# Mutations in a minibinder against GTP pyrophosphokinase

The target is GTP pyrophosphokinase from Bacillales.

Target sequence: VRIVTSFIDDVYKLKEHIEQREDIRMIRVKDYIQDPKMSGYKSLHLIVETQVILSNEIIWVPAEIQIRTSAMDFWASTEHKLNYKYQGETIPEDAQQQLIELAKASSLMDKEMSRLRTKLLAN

Starting binder sequence: GRRVRVADVELPNGDTVTVDVDDDGVTATIRTPDVDDPSAPDDIAYALLAAAAIQLILTDDPDAREIRDADGNVLVSVDDDGNVTVDDARLQ

Predicted structure:
Amino acid sequence: VRIVTSFIDDVYKLKEHIEQREDIRMIRVKDYIQDPKMSGYKSLHLIVETQVILSNEIIWVPAEIQIRTSAMDFWASTEHKLNYKYQGETIPEDAQQQLIELAKASSLMDKEMSRLRTKLLAN
Amino acid sequence: GRRVRVADVELPNGDTVTVDVDDDGVTATIRTPDVDDPSAPDDIAYALLAAAAIQLILTDDPDAREIRDADGNVLVSVDDDGNVTVDDARLQ
């Protein structure tokens, strides 16, 4: 499951909501927002099990929840498309570094959007 | 791989869960949820259930066409044509 949020704080608020549910088991948290992948990829990954009721039994199905902002999602989908169109080969190191700098710009957008929400909505 | 849209599930609050199949499997997506809306945790649970149901069907398990709560109420069903139905009575 992919959840795309408007604001960075919403990512962690949704994680808290998921943690409170009895029909979802939290197995592991991978916080690539705090510790980005070397590519520049940022997202929150939750490894979970969800309850599924079949005709004769109850089972727990493994699933992954990915929670990210619209800016993170744009970067991730665009980076994936670039890698695919480069014929599946590893992109050049200078292009990889440019993607890392774009990931920093994405993070700045998230920070500024959160600052604007605080200013306008006075939470 | 290409992403193919296989279902749209409309929730009672008007939010849409989109379901896609790609090389990585089944993905349900919720965009820009209102995290202060009391329904937000339920929307996430229904997205998980929809994705799990479709994934079980893709593994050729005929018993996987329904997702029920702990009380046995049908929450999600997938018909023989692949249409997904979510039971609004539980979503509130």
């Amino acid at each position: 499951v992919r959840i795309v949020t408007s604001f960075i704080d919403d990512v962690y608020k949704l994680k808290e909501h998921i943690e409170q549910r009895e029909d979802i088991r939290m197995i592991r948290v991978k916080d690539y927002i705090q510790d980005p992948k070397m590519s520049g990829y940022k997202s929150l990954h939750l490894i979970v099990e969800t309850q599924v009721i079949l005709s004769n039994e109850i089972i727990w199905v493994p699933a992954e929840i990915q929670i990210r902002t619209s800016a993170m999602d744009f970067w991730a989908s665009t980076e994936h498309k670039l890698n695919y169109k480069y014929q599946g080969e590893t992109i050049p190191e200078d292009a990889q570094q440019q993607l890392i700098e774009l990931a920093k710009a994405s993070s700045l957008m998230d920070k500024e959007m959160s600052r604007l929400r605080t200013k306008l909505l006075a939470n | 791989g290409r992403r193919v849209r296989v279902a749209d599930v409309e929730l009672p609050n008007g939010d849409t869960v989109t379901v896609d199949v790609d090389d990585d499997g089944v993905t349900a997506t919720i965009r820009t949820p209102d995290v202060d809306d009391p329904s937000a945790p339920d929307d996430i649970a229904y997205a998980l259930l929809a994705a799990a149901a479709i994934q079980l069907i893709l593994t050729d398990d005929p018993d996987a066409r329904e997702i029920r709560d702990a009380d046995g109420n049908v929450l999600v069903s997938v018909d023989d044509d692949g249409n997904v139905t979510v039971d609004d009575a539980r979503l509130q």

All structures and binding effects described here are inferred by computation, not measured.

## p.Ala28Val, p.Asp42Phe, p.Ile44Ala and p.Asp88Arg

This mutant underperforms the starting binder in silico, so the original remains the working design. Its placement on the target is too uncertain to assign new contacts. Originally, binder Ile44 rests against target Ile3, Leu14 and Ile18, while Asp42, in the same binder helix, forms a salt bridge with target Arg21. Losing that hydrophobic bulk and charge is a plausible cause, although no mutation is isolated.

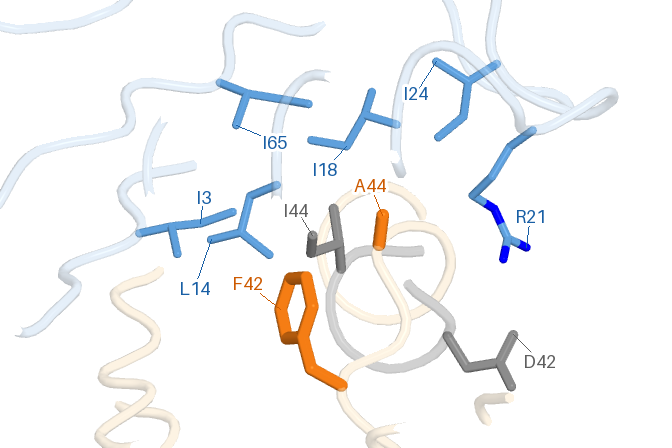
Binder mutations p.Ile44Ala and p.Asp42Phe, with old side chains in gray, new ones in orange, and target residues including Ile3, Leu14, Ile18 and Arg21 in blue. Throughout, dashed lines are the polar contacts of just the one model drawn; the description keeps to bonds found in a majority of the models.

## p.Ile30Tyr, p.Thr32Met and p.Arg90Trp

Together these mutations leave predicted stability about the same and are not kept. Tyr30, in the binder's third strand, retains the backbone hydrogen bonds to target Arg2 and Val4 but loses isoleucine's contact with target Ile3. Binder Met32 keeps its backbone pairing and reaches target Leu14, while binder Trp90 makes no lasting contact. Packing gains and losses may cancel.

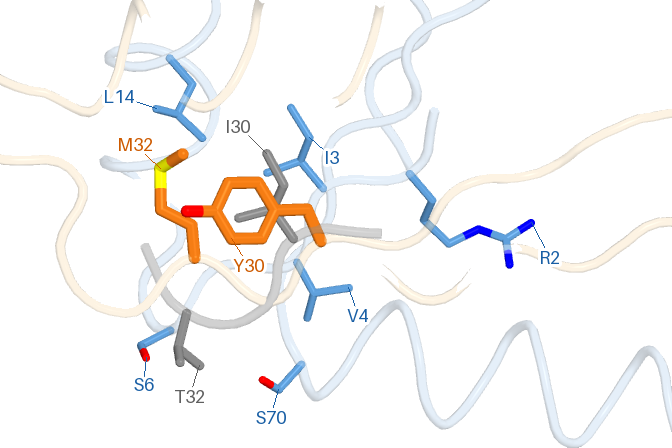
Mutations p.Ile30Tyr and p.Thr32Met beside target Arg2, Ile3, Val4 and Leu14.

## p.Leu49Arg

On its own, p.Leu49Arg is predicted to stabilize the complex, and it enters the working design. The original leucine, in the binder's first helix, only grazes target Gln51. Arginine forms a salt bridge with target Asp23, a gain that appears to outweigh placing a positive charge near target Arg21.

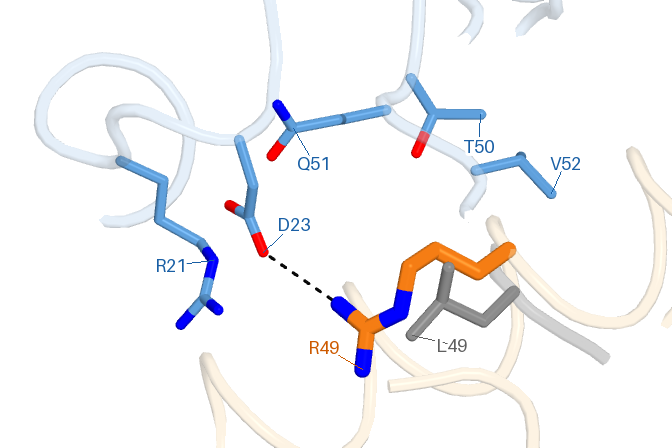
Mutation p.Leu49Arg with target Arg21, Asp23 and Gln51.

## p.Ala53Gly, p.Asp61Arg and p.Ala64Ile

The triple mutant outperforms the working design in silico and replaces it. Previously unengaged binder loop positions join the interface: Arg61 pairs with target Glu57, and Ile64 lies against target Leu54. Binder Gly53, like the alanine before it, only brushes target Val52. Both the charge pairing and the hydrophobic contact could help, but their contributions cannot be separated.

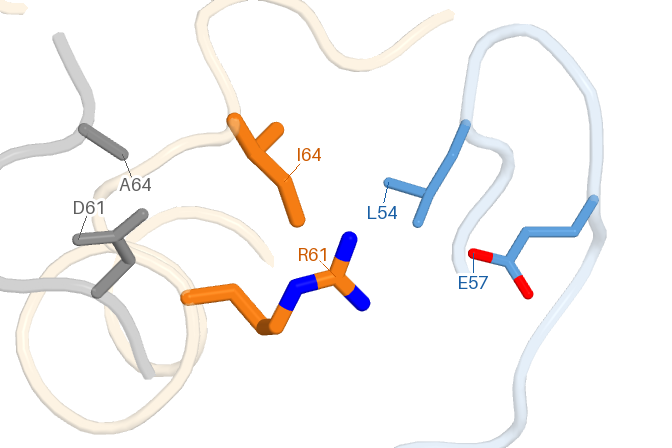
Mutations p.Asp61Arg and p.Ala64Ile with target Leu54 and Glu57.

## p.Ile30Trp, p.Ile44Met and p.Glu66Met

This combination performs on a par with the working design in silico and is set aside. Binder Trp30 preserves the strand pairing and the contact with target Ile3, again suggesting room for a large residue. Binder Met44 adds target Leu14 and His17 to its neighbors, while binder Met66 stays marginal. The salt bridge from binder Arg61 to target Glu57 disappears.

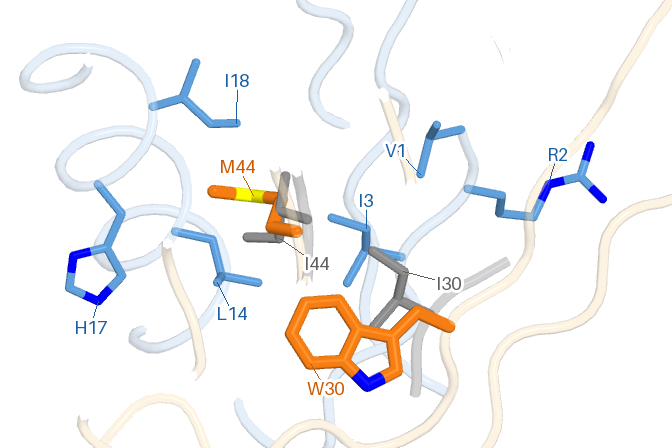
Mutations p.Ile30Trp and p.Ile44Met among target Ile3, Leu14, His17 and Ile18.

## p.Arg31Met, p.Val35Lys and p.Leu48Tyr

These mutations are predicted to destabilize the complex severely and are discarded. No reliable binding arrangement emerges. In the working design, binder Leu48 nestles among target Val1, Ile24, Thr50 and Ile65, where tyrosine may be too large. Lysine at binder position 35 could be repelled by target Lys13, and binder Met31 cannot keep the salt bridge to target Asp73. Any of these might contribute.

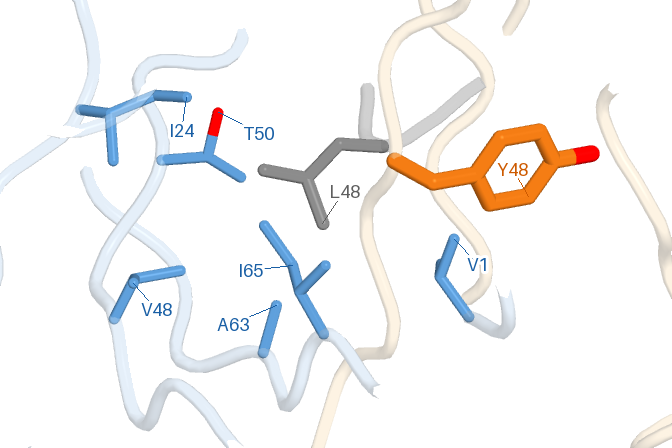
Mutation p.Leu48Tyr with target Val1, Ile24, Thr50 and Ile65.

## p.Asp80Ala

Predicted stability is essentially unchanged by p.Asp80Ala, which is not retained. Neither side chain at this binder loop position engages the target consistently, which fits the neutral result.

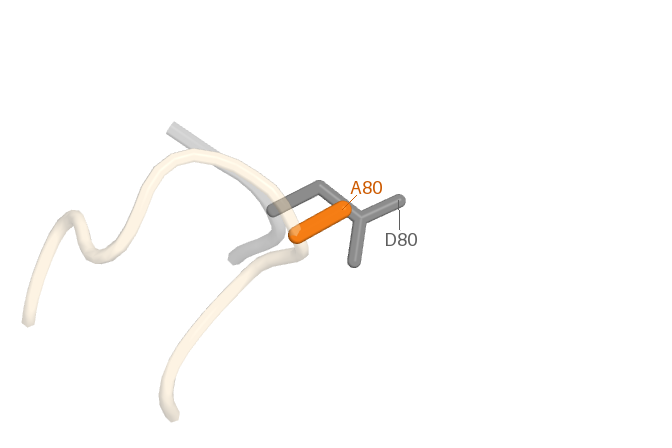
Mutation p.Asp80Ala, with no target residue near enough to draw.

## p.Ile67Val

The p.Ile67Val mutant roughly matches the working design in silico, and isoleucine stays. Both residues contact target Val52 from the binder's fourth strand, so isoleucine's extra carbon appears dispensable.

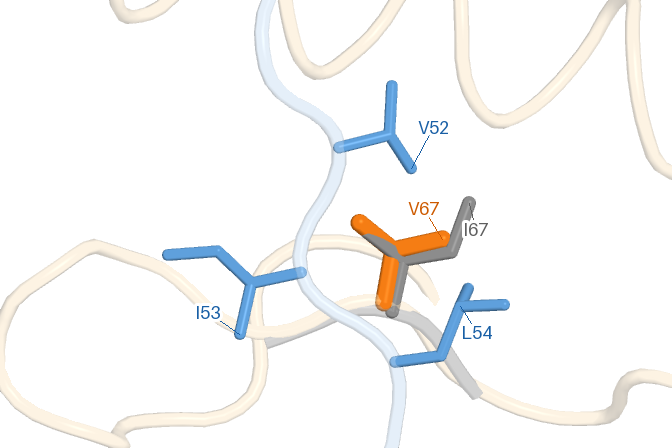
Mutation p.Ile67Val beside target Val52, Ile53 and Leu54.

## p.Ile30Ala

The p.Ile30Ala mutant underperforms in silico and is dropped. Alanine keeps the backbone pairing with target Arg2 but loses that with target Val4, along with the side-chain contact to target Ile3. Since tyrosine and tryptophan are tolerated in earlier mutants, bulk here may help hold the binder strand in place.

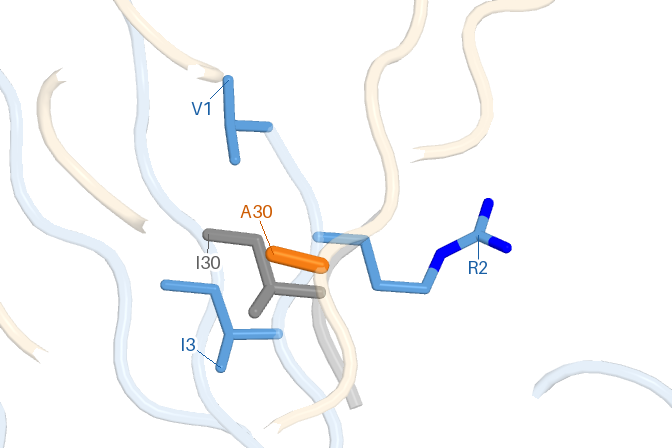
Mutation p.Ile30Ala with target Val1, Arg2 and Ile3.

## p.Asp42Glu, p.Arg49Leu, p.Gly53Ala and p.Arg61Asp

This set is predicted to destabilize the complex greatly, leaving the working design unchanged. Binder Glu42 still pairs with target Arg21, but the other mutations restore starting residues. The salt bridges to target Asp23 and Glu57 vanish, and binder Ile64 leaves target Leu54. Given its earlier benefit in isolation, binder Arg49 probably accounts for part of the difference.

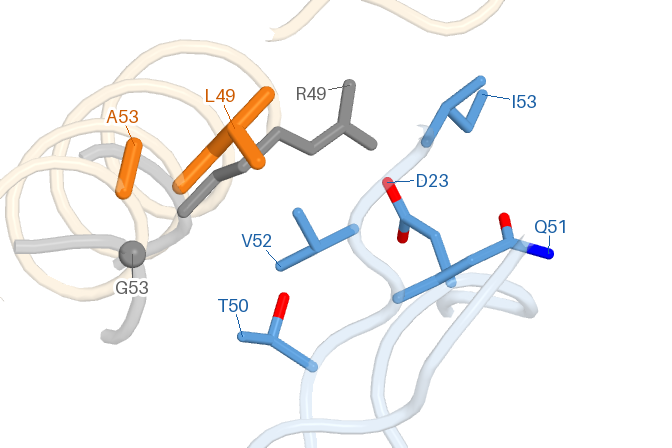
Mutations p.Arg49Leu and p.Gly53Ala near target Asp23, Gln51, Val52 and Ile53.

## p.Arg31Glu

The charge reversal p.Arg31Glu is about neutral in silico and is not adopted. Glutamate gives up the salt bridge to target Asp73 and only skims target Val4, while binder Arg68 gains contact with target Ile53. The lost salt bridge apparently contributes little, or its loss is compensated.

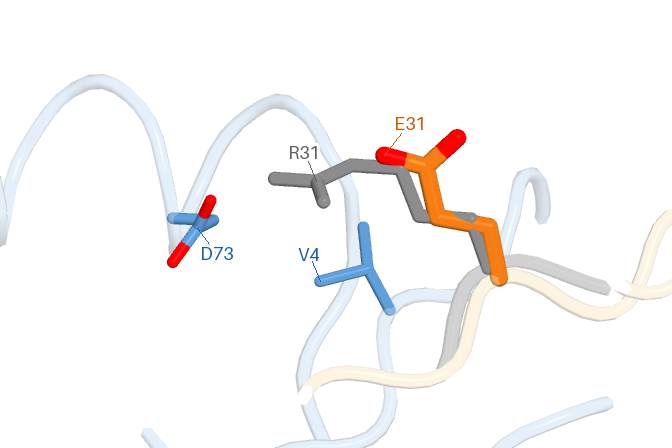
Mutation p.Arg31Glu with target Val4 and Asp73.

## p.Ala47Val

Introducing p.Ala47Val is predicted to destabilize the complex sharply, so alanine remains. This binder helix residue makes only glancing contact with target Val1, and the mutant cannot be placed with confidence. Branched valine may crowd the site or suit the helix poorly, but the contacts do not establish a cause.

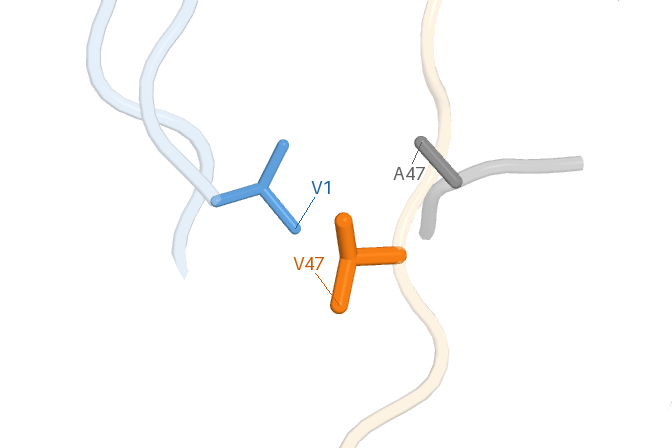
Mutation p.Ala47Val next to target Val1.

## p.Gly25Ser, p.Thr27Glu, p.Ala40Ser and p.Pro41Ile

This mutant outperforms the working design in silico, and all four mutations are carried forward. Glu27, in the binder's third strand, forms a salt bridge with target Arg2, where threonine had no persistent contact. Binder Ile41 lies against target His17 and Arg21, exchanging proline's backbone hydrogen bond to the latter for packing. Neither serine engages the target. Positions 27 and 41 are therefore the likelier contributors, though neither is isolated.

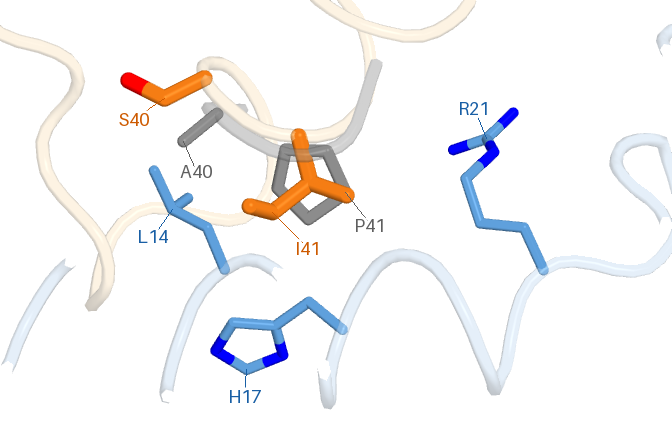
Mutations p.Pro41Ile and p.Ala40Ser with target Leu14, His17 and Arg21.

## p.Asp37Asn, p.Asp60Glu, p.Asn83Asp and p.Asp88Glu

These conservative mutations are predicted to stabilize the complex and join the working design. None of the positions contacts the target steadily before or after, and binder Arg61 loses its salt bridge to target Glu57. The contacts do not explain the improvement.

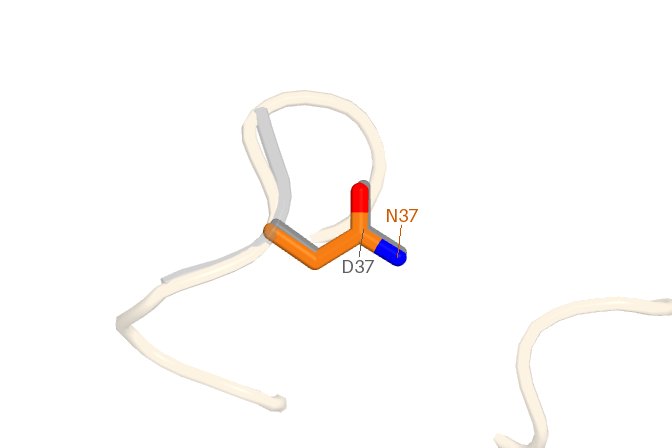
Mutation p.Asp37Asn, with no target residue within drawing range.

## p.Glu27Asp

Shortening the side chain with p.Glu27Asp makes little difference to predicted stability, and glutamate is kept. Aspartate maintains the salt bridge with target Arg2, while binder Thr29 shifts from packing against that arginine to hydrogen bonding with it. Either acidic residue seems adequate.

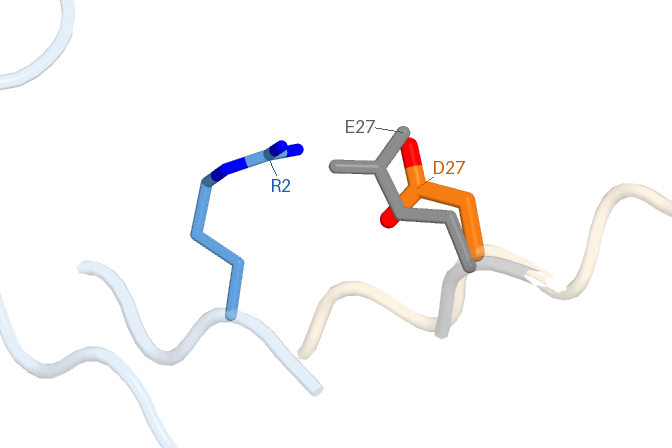
Mutation p.Glu27Asp beside target Arg2.

## p.Pro33Val, p.Ala52Tyr and p.Arg68Ile

The mutant underperforms by a wide margin in silico and is rejected. Binder Ala52 sits against target Val61, whereas tyrosine reaches target Ala63 and the backbone of Glu64. Binder Val33 loses proline's contact with target Thr5, while binder Ile68 keeps its backbone pairing with target Ile53.

Elsewhere, binder Glu27 loses its salt bridge to target Arg2, and binder Thr32 its backbone pairing with target Val4. The bulky tyrosine or the loss of proline's rigidity may disturb the paired strand.

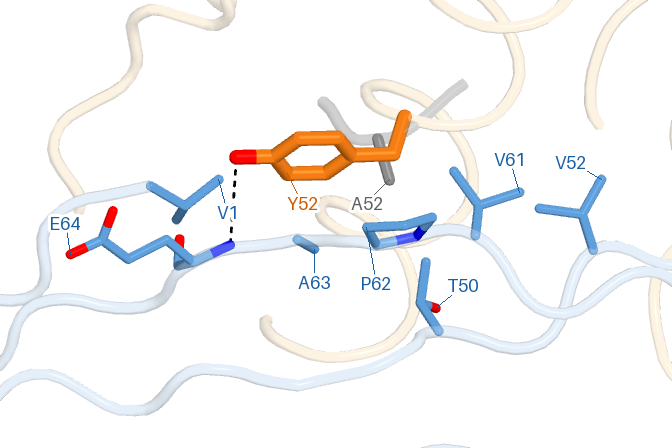
Mutation p.Ala52Tyr with target Val61, Ala63 and Glu64.

## p.Thr29Trp

Alone, p.Thr29Trp is predicted to destabilize the complex markedly, and threonine stays. Tryptophan still touches target Arg2, but binder Arg31, Pro33 and Ile41 lose their packing with target Val4, Leu14 and Arg21, respectively. These scattered losses suggest that the large ring shifts how the binder sits.

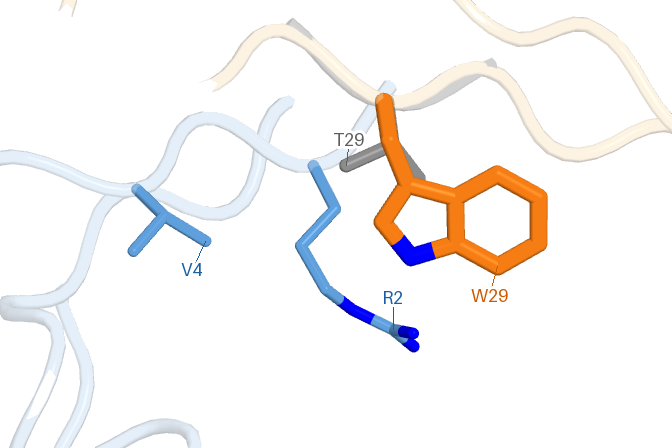
Mutation p.Thr29Trp near target Arg2 and Val4.

## p.Ile30Lys, p.Val35Asp and p.Leu48Gly

In silico, this combination underperforms severely and is not kept. Its binding geometry is unresolved. Binder Val35 normally touches target Asp10, Lys13 and Leu14, so aspartate would bring a negative charge near an acidic and a hydrophobic residue. Glycine removes the well-packed side chain of binder Leu48, and binder Lys30 adds charge near target Arg2. The individual costs are unknown.

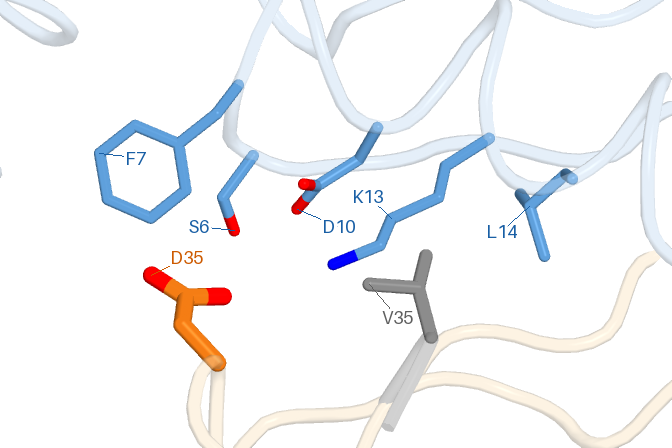
Mutation p.Val35Asp, laid onto the earlier design's pose, with target Asp10, Lys13 and Leu14.

## p.Ile41Val, p.Arg49Trp, p.Ile64Trp and p.Glu66Gln

Together these mutations are predicted to destabilize the complex strongly, and the working design stands. Binder Val41 keeps its neighbors, and binder Gln66 remains peripheral. Binder Trp64 spreads across target Leu54, Glu57 and Ile59, but binder Trp49 forfeits the salt bridge with target Asp23 and makes only faint contacts. That loss fits the other results at position 49, although reduced packing by binder Pro33 may also matter.

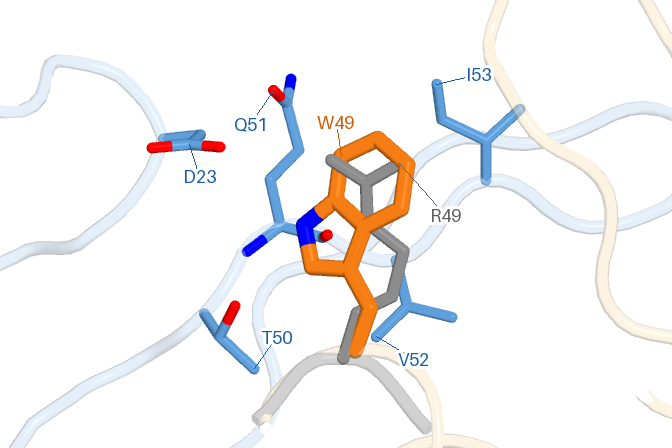
Mutation p.Arg49Trp with target Asp23 and Thr50 through Ile53.

## The final design and what the predictions favor

The best design is the working design reached with p.Asp37Asn, p.Asp60Glu, p.Asn83Asp and p.Asp88Glu. It also carries p.Gly25Ser, p.Thr27Glu, p.Ala40Ser, p.Pro41Ile, p.Leu49Arg, p.Ala53Gly, p.Asp61Arg and p.Ala64Ile. It far outperforms the starting binder in silico, and its interface is predicted with confidence.

Final binder sequence: GRRVRVADVELPNGDTVTVDVDDDSVEATIRTPDVDNPSSIDDIAYALRAAAGIQLILTERPDIREIRDADGNVLVSVDDDGDVTVDEARLQ

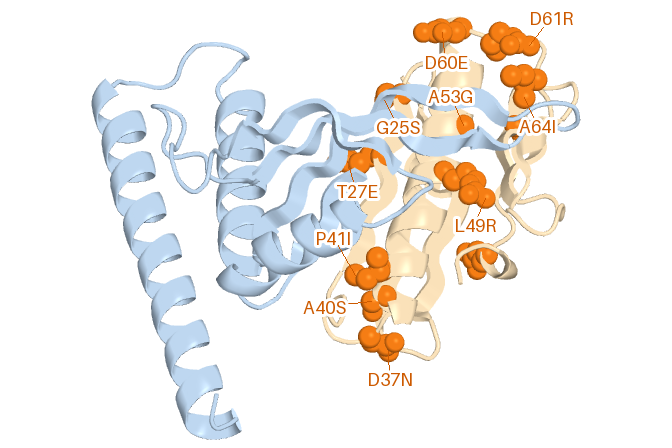
The final complex, with the target in pale blue, the binder in pale orange and side chains that differ from the start as orange spheres.

The predictions favor a binder that pairs its backbone with the target's strands: binder positions 28, 30 and 32 with target Arg2 and Val4, and binder position 68 with target Ile53. Position 30 suits a sizable hydrophobic or aromatic side chain. Nonpolar binder residues supply much of the packing, with Pro33, Val35 and Ile41 along the target helix, isoleucine or methionine at 44, Leu48 in a largely hydrophobic patch, and Ala52, Leu56, Ile64 and Ile67 around target Val52, Leu54 and Val61.

Among charges, binder Arg49 facing target Asp23 has the clearest support. Acidic residues at binder positions 27, 36 and 42 complement target Arg2, Lys13 and Arg21, although their separate value is untested. The salt bridges of binder Arg31 and Arg61 appear optional.

Single mutations in the binder argue against alanine at 30 and, more strongly, tryptophan at 29 and valine at 47. With less certainty, because the mutations occur in groups, the predictions also disfavor a charge at 35, alanine at 44, tyrosine or glycine at 48, tryptophan at 49 and tyrosine at 52.